Designing a minibinder against a glutathione-dependent peroxiredoxin

The surface this binder covers is made largely of loops, with hydrophobic side chains in the middle and charged helices along one edge. It belongs to a glutathione-dependent peroxiredoxin from Alphaproteobacteria, and the binder is a helical protein of 90 residues. All structures here are computed, so every effect on binding is a prediction and not a measurement.

Target sequence: MIKEGDIFPNNKVTVVGSQSEEIETDQLFSGKKVILFAVPGAFTPTCNNSHLPSFIKNYDEIKNKGVDNIICLSVNDQFVSKVWRDSKSVKDDFLFMADGNAKITESLDMILDCSGFGMGNRSNRYVMLVEDKVVKKLIVEENPGVCDLTNAEAIMKSI

Starting binder sequence: GALDLLTESRAEIAEEFRQALAEFERRFKRYARRMLRSGKMTEDEVDRAYNRAKARFHERFADRVLEEHGVTGSQRKAVKKFLWILMMLQ

In silico complex, binder last:
């Protein structure tokens, strides 16, 4: 499992912002201060009603603390991620990582096996602070169905 | 084993959970309204209280299901994760 102090592993991923583009994660993180949070899936109850909204509500305060980007990761394709992002009316630089093949999630050892529920492999619920590709803070929910330790208010204590 | 048996009972467990969740939500909503109206809590404090209360509610429900199905030992962790995902999807 990825740990504090590790370098975030470089992967190609489609990033959904005001436009969608395929990018290397090294390009996203090099020289940047980034909050990356991950959810088990777009539109699922806690992701949609609690976790993502906490970052939207706190966006301005987080940016004022010197964070370059807030990024939401889920194991969904870019079409699902785009519709989800659009439904929340977020700022242009609030990004979504569409990790549809779970390549990033697998490289972090963050796979949540939801295949028994018809959802395949998904992501655990976590939040991390990444500075210049180095994972500075990492918090993972033991119960992925709740958002207690990984919301915006929790990670803001580390910025 | 126990995980296979609970998988077969998934629909019944999910229905029990949905009913318990609705009651939890109603009780918490009444509590939250009272705290906000009286000024005893801010909206942020209510949100944090909700998250903690929901985590405890999930834990209690999972523990009850584990007990009712006699799940012990090394299977508890795996069955509990199955139940957490089941609850997450409701």
């Amino acid at each position: 499992m990825i740990k504090e102090g590790d370098i975030f592993p470089n992967n190609k991923v489609t990033v959904v912002g005001s436009q969608s583009e395929e990018i290397e994660t090294d390009q996203l993180f090099s020289g940047k201060k980034v909050i990356l949070f991950a959810v088990p899936g777009a539109f699922t109850p806690t992701c949609n009603n609690s976790h993502l909204p906490s970052f939207i509500k706190n966006y301005d305060e987080i940016k004022n603390k010197g964070v370059d980007n807030i990024i939401c990761l889920s194991v969904n394709d870019q079409f699902v991620s785009k519709v989800w992002r659009d439904s929340k009316s977020v700022k242009d630089d609030f990004l979504f990582m569409a990790d549809g093949n779970a390549k990033i999630t697998e490289s972090l050892d963050m796979i949540l096996d939801c295949s028994g529920f018809g959802m395949g492999n998904r992501s655990n619920r976590y939040v991390m602070l990444v500075e210049d590709k180095v994972v500075k803070k990492l918090i993972v929910e033991e119960n992925p169905g709740v958002c207690d330790l990984t919301n915006a208010e929790a990670i803001m204590k580390s910025i | 084993g126990a995980l296979d048996l609970l998988t077969e009972s998934r629909a019944e467990i999910a229905e029990e959970f949905r009913q318990a969740l609705a009651e939890f939500e109603r009780r918490f909503k009444r509590y939250a309204r009272r705290m906000l109206r009286s000024g005893k809590m801010t909206e942020d404090e209510v949100d944090r209280a909700y998250n903690r209360a929901k985590a405890r509610f999930h834990e209690r429900f999972a523990d009850r299901v584990l007990e009712e199905h006699g799940v012990t030992g090394s299977q508890r962790k795996a069955v509990k994760k199955f139940l957490w995902i089941l609850m997450m999807l409701q």

In the starting model, binder helix 3 lies across the target's Leu112, Phe117, Met119 and Pro144. Helix 2 follows the target loop from Asn143 to Asp148 and reaches Lys57, while helix 1 contributes Arg10. Each variant is built on the running best and compared with it. Substitutions always refer to the binder.

1. Problem: What follows from making I85V and L86Y together in helix 3? Solution: The pair is predicted to weaken binding. Binder Ile85 touches the target's Leu112, Cys114 and Phe117, but the shorter valine no longer reaches Cys114. Tyrosine at 86 meets Phe117, as leucine does. Elsewhere, the binder's Arg10 slips off Phe117, and its His58 off Gly145 and Val146. Looser packing may explain the loss, though neither substitution is tested alone.

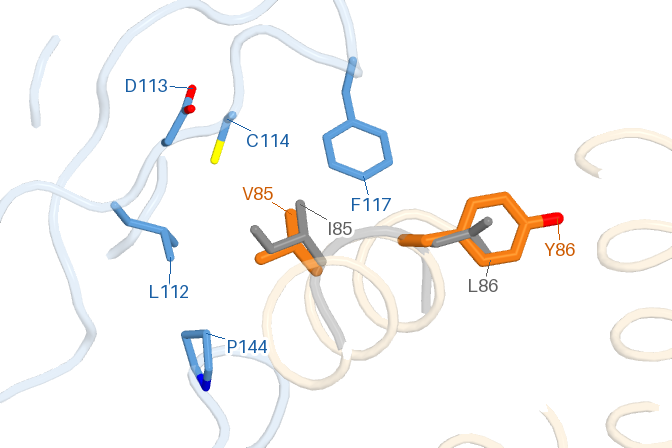
I85V and L86Y near target Leu112, Cys114 and Phe117, with old side chains in gray, new ones in orange and target residues in blue. Only one of the repeated predictions is pictured each time, with dashes for its possible hydrogen bonds; the text counts only contacts that most of the models share.

2. Problem: How does the binder fare with R10L in helix 1 and F82M in helix 3? Solution: It is expected to be a much weaker binder. Binder Arg10 hydrogen-bonds to the backbone of target Gly116 and rests against Phe117, whereas leucine, with no polar tip, keeps neither contact. Methionine at 82 only grazes Phe117, which the original ring presses against. Helix 2 gains hydrogen bonds to target Ser50 and Thr46, but its His58 loses Asn143, Gly145 and Val146. The new bonds apparently cannot repay these losses.

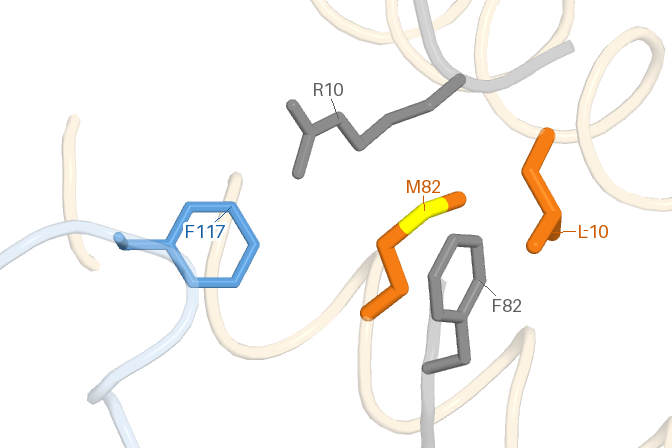
R10L and F82M beside target Phe117, with the old binder superimposed on the new pose.

3. Problem: What is the effect of N51Q in helix 2 with F82Y in helix 3? Solution: Predicted binding stays about the same. Binder Asn51 hydrogen-bonds to the backbone of target Cys147 and touches Cys147 and Asp148. The longer glutamine bonds to Ser50 instead, still touching Cys147. Tyrosine at 82 keeps an aromatic ring against Phe117. The changes look like an even trade, and the starting design remains the running best.

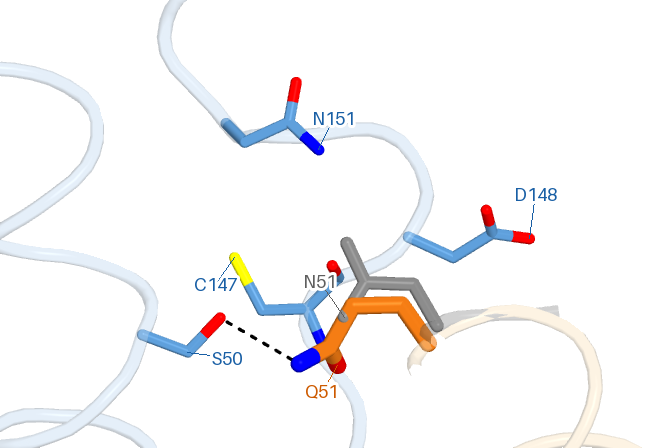
N51Q with target Ser50, Cys147, Asp148 and Asn151.

4. Problem: What happens when H58P in helix 2 accompanies F82H in helix 3? Solution: This variant is predicted to weaken binding greatly. Binder His58 ordinarily hydrogen-bonds to target Asn143 and lies against Gly145 and Val146, while Phe82 meets Phe117. The variant cannot be placed reliably on the target, so its contacts are unknown. Proline may disrupt the helix, and histidine is a more polar partner for Phe117, but both explanations are conjecture.

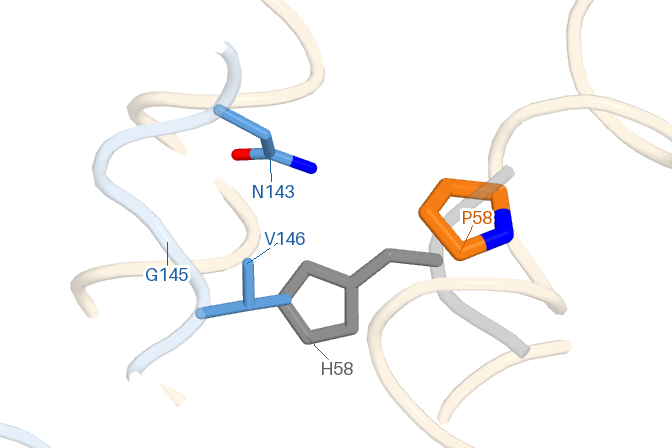
H58P near target Asn143, Gly145 and Val146.

5. Problem: What does A2G do at the start of helix 1? Solution: It leaves predicted binding essentially unchanged. Neither alanine nor glycine makes a lasting contact with the target, so the missing methyl group probably matters little here. The substitution is not kept.

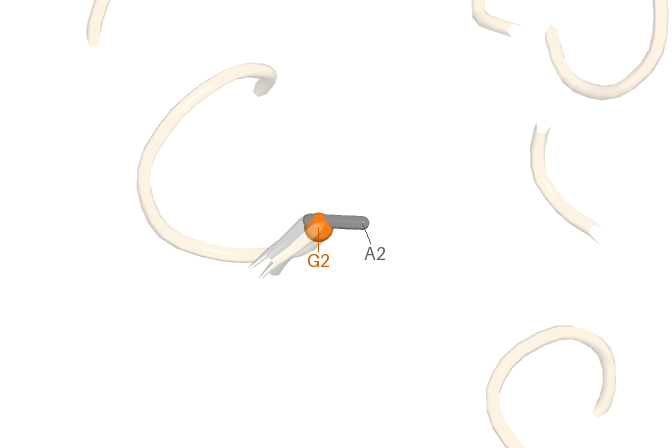
A2G, with no target residue close enough to be drawn.

6. Problem: How does M88A in helix 3 affect the complex? Solution: A weaker binder is expected. Binder Met88 reaches the target's Pro40, Pro144 and Gly145, while alanine retains only Gly145. The binder's Asn51 also loses its bond to the Cys147 backbone, and its His58 loses Gly145. Because this substitution stands alone, it suggests that the long nonpolar side chain fills useful space between target loops.

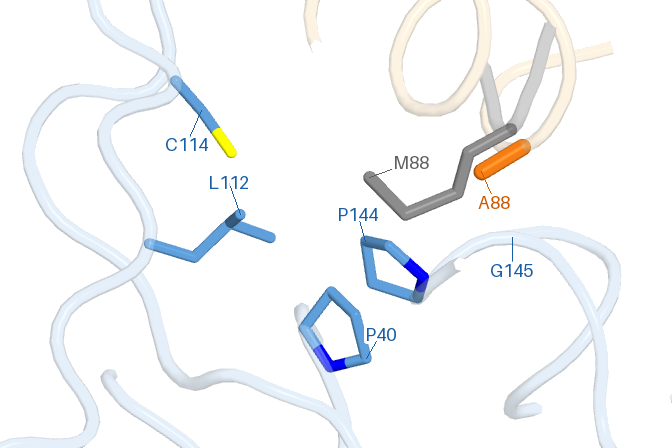
M88A among target Pro40, Leu112, Cys114, Pro144 and Gly145.

7. Problem: What comes of L89I near the end of helix 3? Solution: The substitution is predicted to strengthen binding. Leucine and isoleucine both touch target Phe117 and Met119, and binder Arg10 actually loses its contact with Phe117. The contacts do not explain the gain, although branching closer to the backbone might give a better fit. This variant becomes the running best.

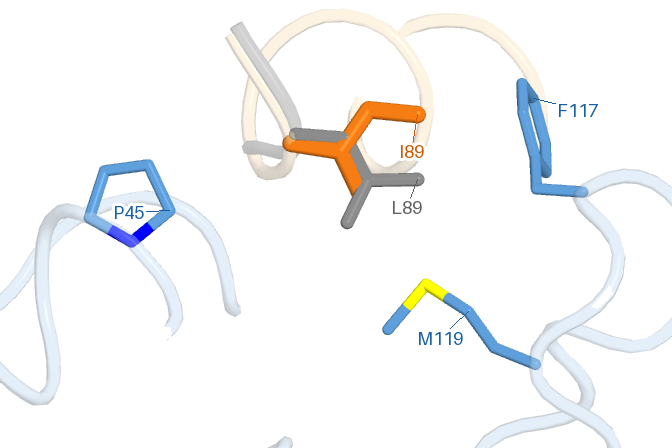
L89I beside target Pro45, Phe117 and Met119.

8. Problem: How do D44S and R48Q, both in helix 2, change matters? Solution: Together they are expected to give a stronger binder. In the running best, binder Asp44 only brushes target Lys57, and Arg48 has no stable partner. Ser44 now just skims target Glu153, while Gln48 settles against it. Binder Arg10 regains Phe117, and Asn51 swaps its bond to the Cys147 backbone for one to Ser50. Neutral side chains may suit this edge of mixed charge, though the credit cannot be divided. Both substitutions are carried forward.

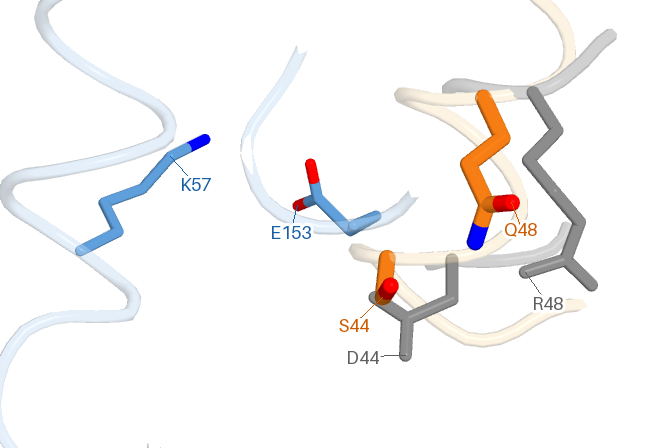
D44S and R48Q near target Lys57 and Glu153.

9. Problem: What results from Q48K in helix 2 plus I85M in helix 3? Solution: Binding is predicted to weaken. Binder Gln48 rests against target Glu153, whereas lysine brings a positive charge close to target Lys157, which may repel it. Methionine at 85 keeps isoleucine's contacts with Leu112, Cys114 and Phe117, but the binder's Trp84 loses Pro144 and its Ile89 loses Met119. Charge, packing or both could be responsible.

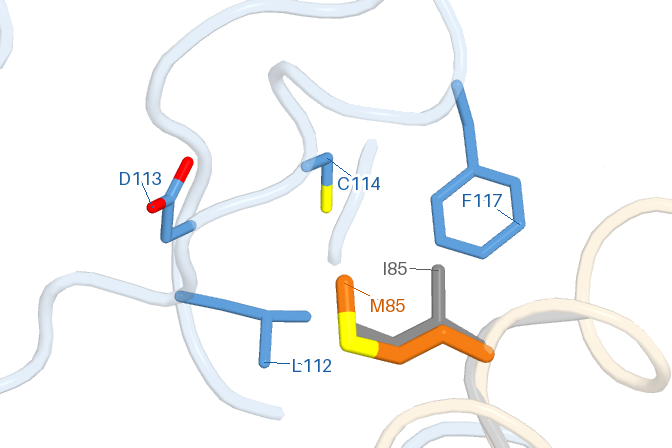
I85M with target Leu112, Asp113, Cys114 and Phe117.

10. Problem: How does the design respond to N51Y in helix 2 and F82W in helix 3? Solution: This pair is predicted to strengthen binding. Binder Asn51 hydrogen-bonds to target Ser50, while tyrosine lies against Cys147 and Asn151. Tryptophan at 82 keeps the contact with Phe117, using a larger ring system. The binder also gains a backbone hydrogen bond from Arg52 to target Asp148, and its Ala55 now touches Asp148. Broader aromatic surfaces may seat the helices more closely, though neither substitution is isolated. Both join the running best.

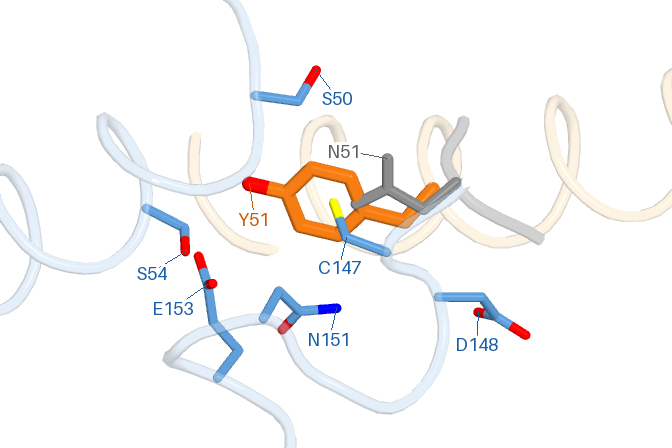
N51Y near target Ser50, Cys147, Asp148 and Asn151.

11. Problem: What do R10K in helix 1 and Y51E in helix 2 do together? Solution: The variant is expected to be a weaker binder. Lysine preserves arginine's contacts with target Gly116 and Phe117. Glutamate gives up tyrosine's contact with Asn151, but hydrogen-bonds to Ser50 and the Cys147 backbone and touches Cys147 and Asp148. Binder Lys54 gains Thr46 and Val146, while Arg52 and Ala55 both lose Asp148. Placing one acid beside another may cost more than the added hydrogen bonds return.

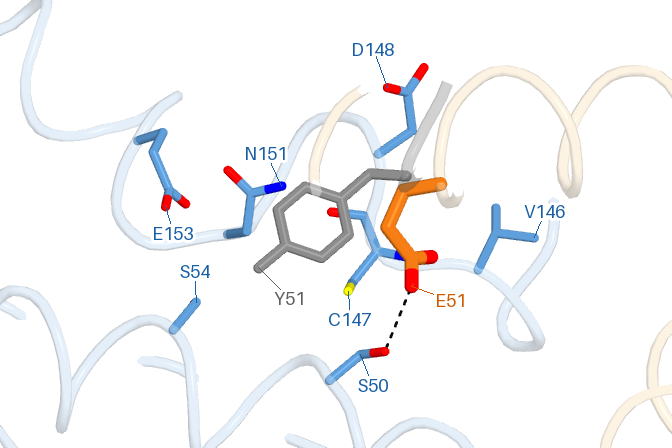
Y51E near target Ser50, Cys147, Asp148 and Asn151.

12. Problem: What is the outcome of K81D and I89W, both in helix 3? Solution: A far weaker binder is expected. Binder Lys81 lies along target Pro144, and Ile89 meets Phe117 and Met119. Modelling finds no trustworthy position for the variant, so any cause is uncertain. Aspartate lacks lysine's long carbon chain and reverses its charge, while tryptophan may be too bulky at 89.

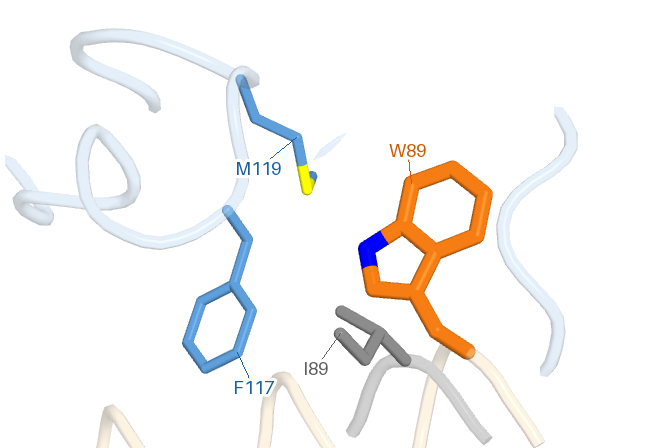
I89W beside target Phe117 and Met119.

13. Problem: What difference does A55G make in helix 2? Solution: This substitution is predicted to weaken binding. Binder Ala55 touches target Val146 and Asp148, but glycine makes only a glancing contact with Val146. The backbone bond from binder Arg52 to Asp148 disappears, even as Gln48 gains hydrogen bonds to target Asn151 and Glu153. Alanine's methyl group probably helps both by filling space and by steadying the helix.

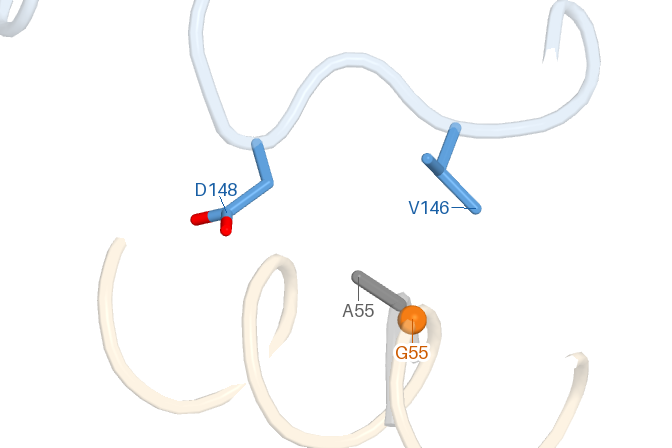
A55G next to target Val146 and Asp148.

14. Problem: Where do Y51S in helix 2 and L86V in helix 3 leave the design? Solution: The two are expected to make a weaker binder. Serine hydrogen-bonds to the backbone of target Cys147 but lacks tyrosine's packing against Cys147 and Asn151. Valine, like leucine, touches Phe117. Binder Arg52 again loses its bond to Asp148. The parallel with variant 11 points toward the missing ring, although valine may contribute.

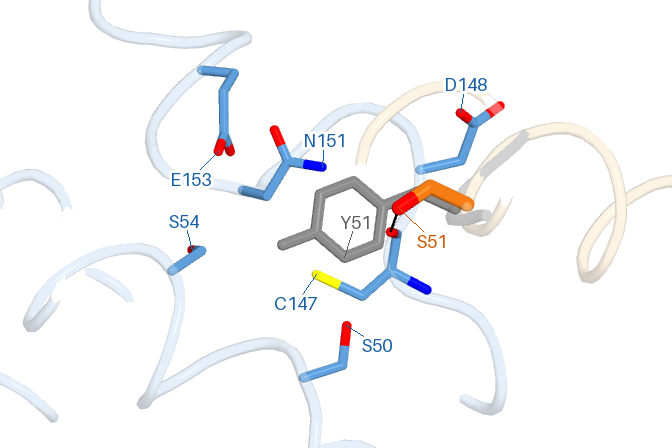
Y51S near target Ser50, Cys147, Asp148 and Asn151.

15. Problem: What follows from H58F in helix 2 with L86F in helix 3? Solution: Binding is predicted to weaken sharply. Phenylalanine at 58 still covers target Gly145 and Val146, but cannot form histidine's hydrogen bond to Asn143. Phenylalanine at 86 meets Phe117, as leucine does, yet binder Arg10 loses its bond to the Gly116 backbone. Losing polar anchors on separate target loops plausibly explains the drop, though the substitutions are not tested apart.

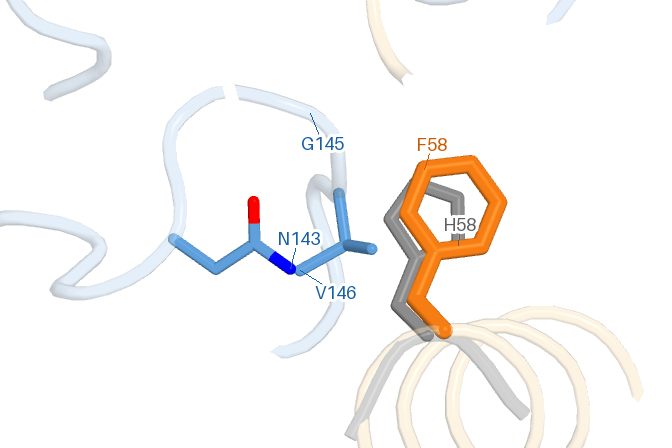
H58F near target Asn143, Gly145 and Val146.

The overall best is variant 10, which carries D44S, R48Q, N51Y, F82W and L89I. It is expected to be a much stronger binder than the starting design, and its interface is modelled with confidence.

Final binder sequence: GALDLLTESRAEIAEEFRQALAEFERRFKRYARRMLRSGKMTESEVDQAYYRAKARFHERFADRVLEEHGVTGSQRKAVKKWLWILMMIQ

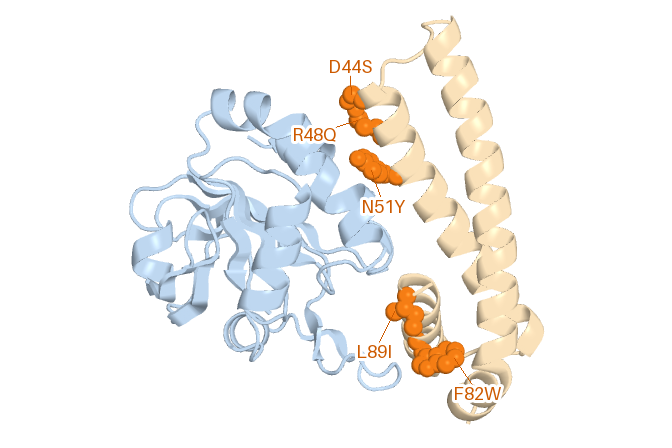
The whole final complex, with the target in pale blue, the binder in pale orange and side chains that differ from the start as orange spheres.

The predictions favor a binder that surrounds target Phe117 with nonpolar side chains: an aromatic ring at 82, isoleucine at 85 and 89, and leucine at 86. They also favor a long nonpolar residue at 88 reaching Pro40 and Pro144, with binder Lys81 and Trp84 retained along Pro144. On helix 2, the preferred residues are tyrosine at 51 against target Cys147 and Asn151, alanine at 55 against Val146, and neutral polar side chains at 44 and 48 near Glu153. The best models keep hydrogen bonds from binder Arg10 to target Gly116 and from binder His58 to target Asn143.

The clearest changes to avoid are trimming Met88 or Ala55, since each is tested alone. Paired substitutions also argue, less directly, against removing hydrogen-bonding groups at 10 or 58, proline within helix 2, excess bulk at 89, and charges placed near like charges on the target. Extra hydrogen bonds do not reliably improve the prediction when they come at the expense of close packing.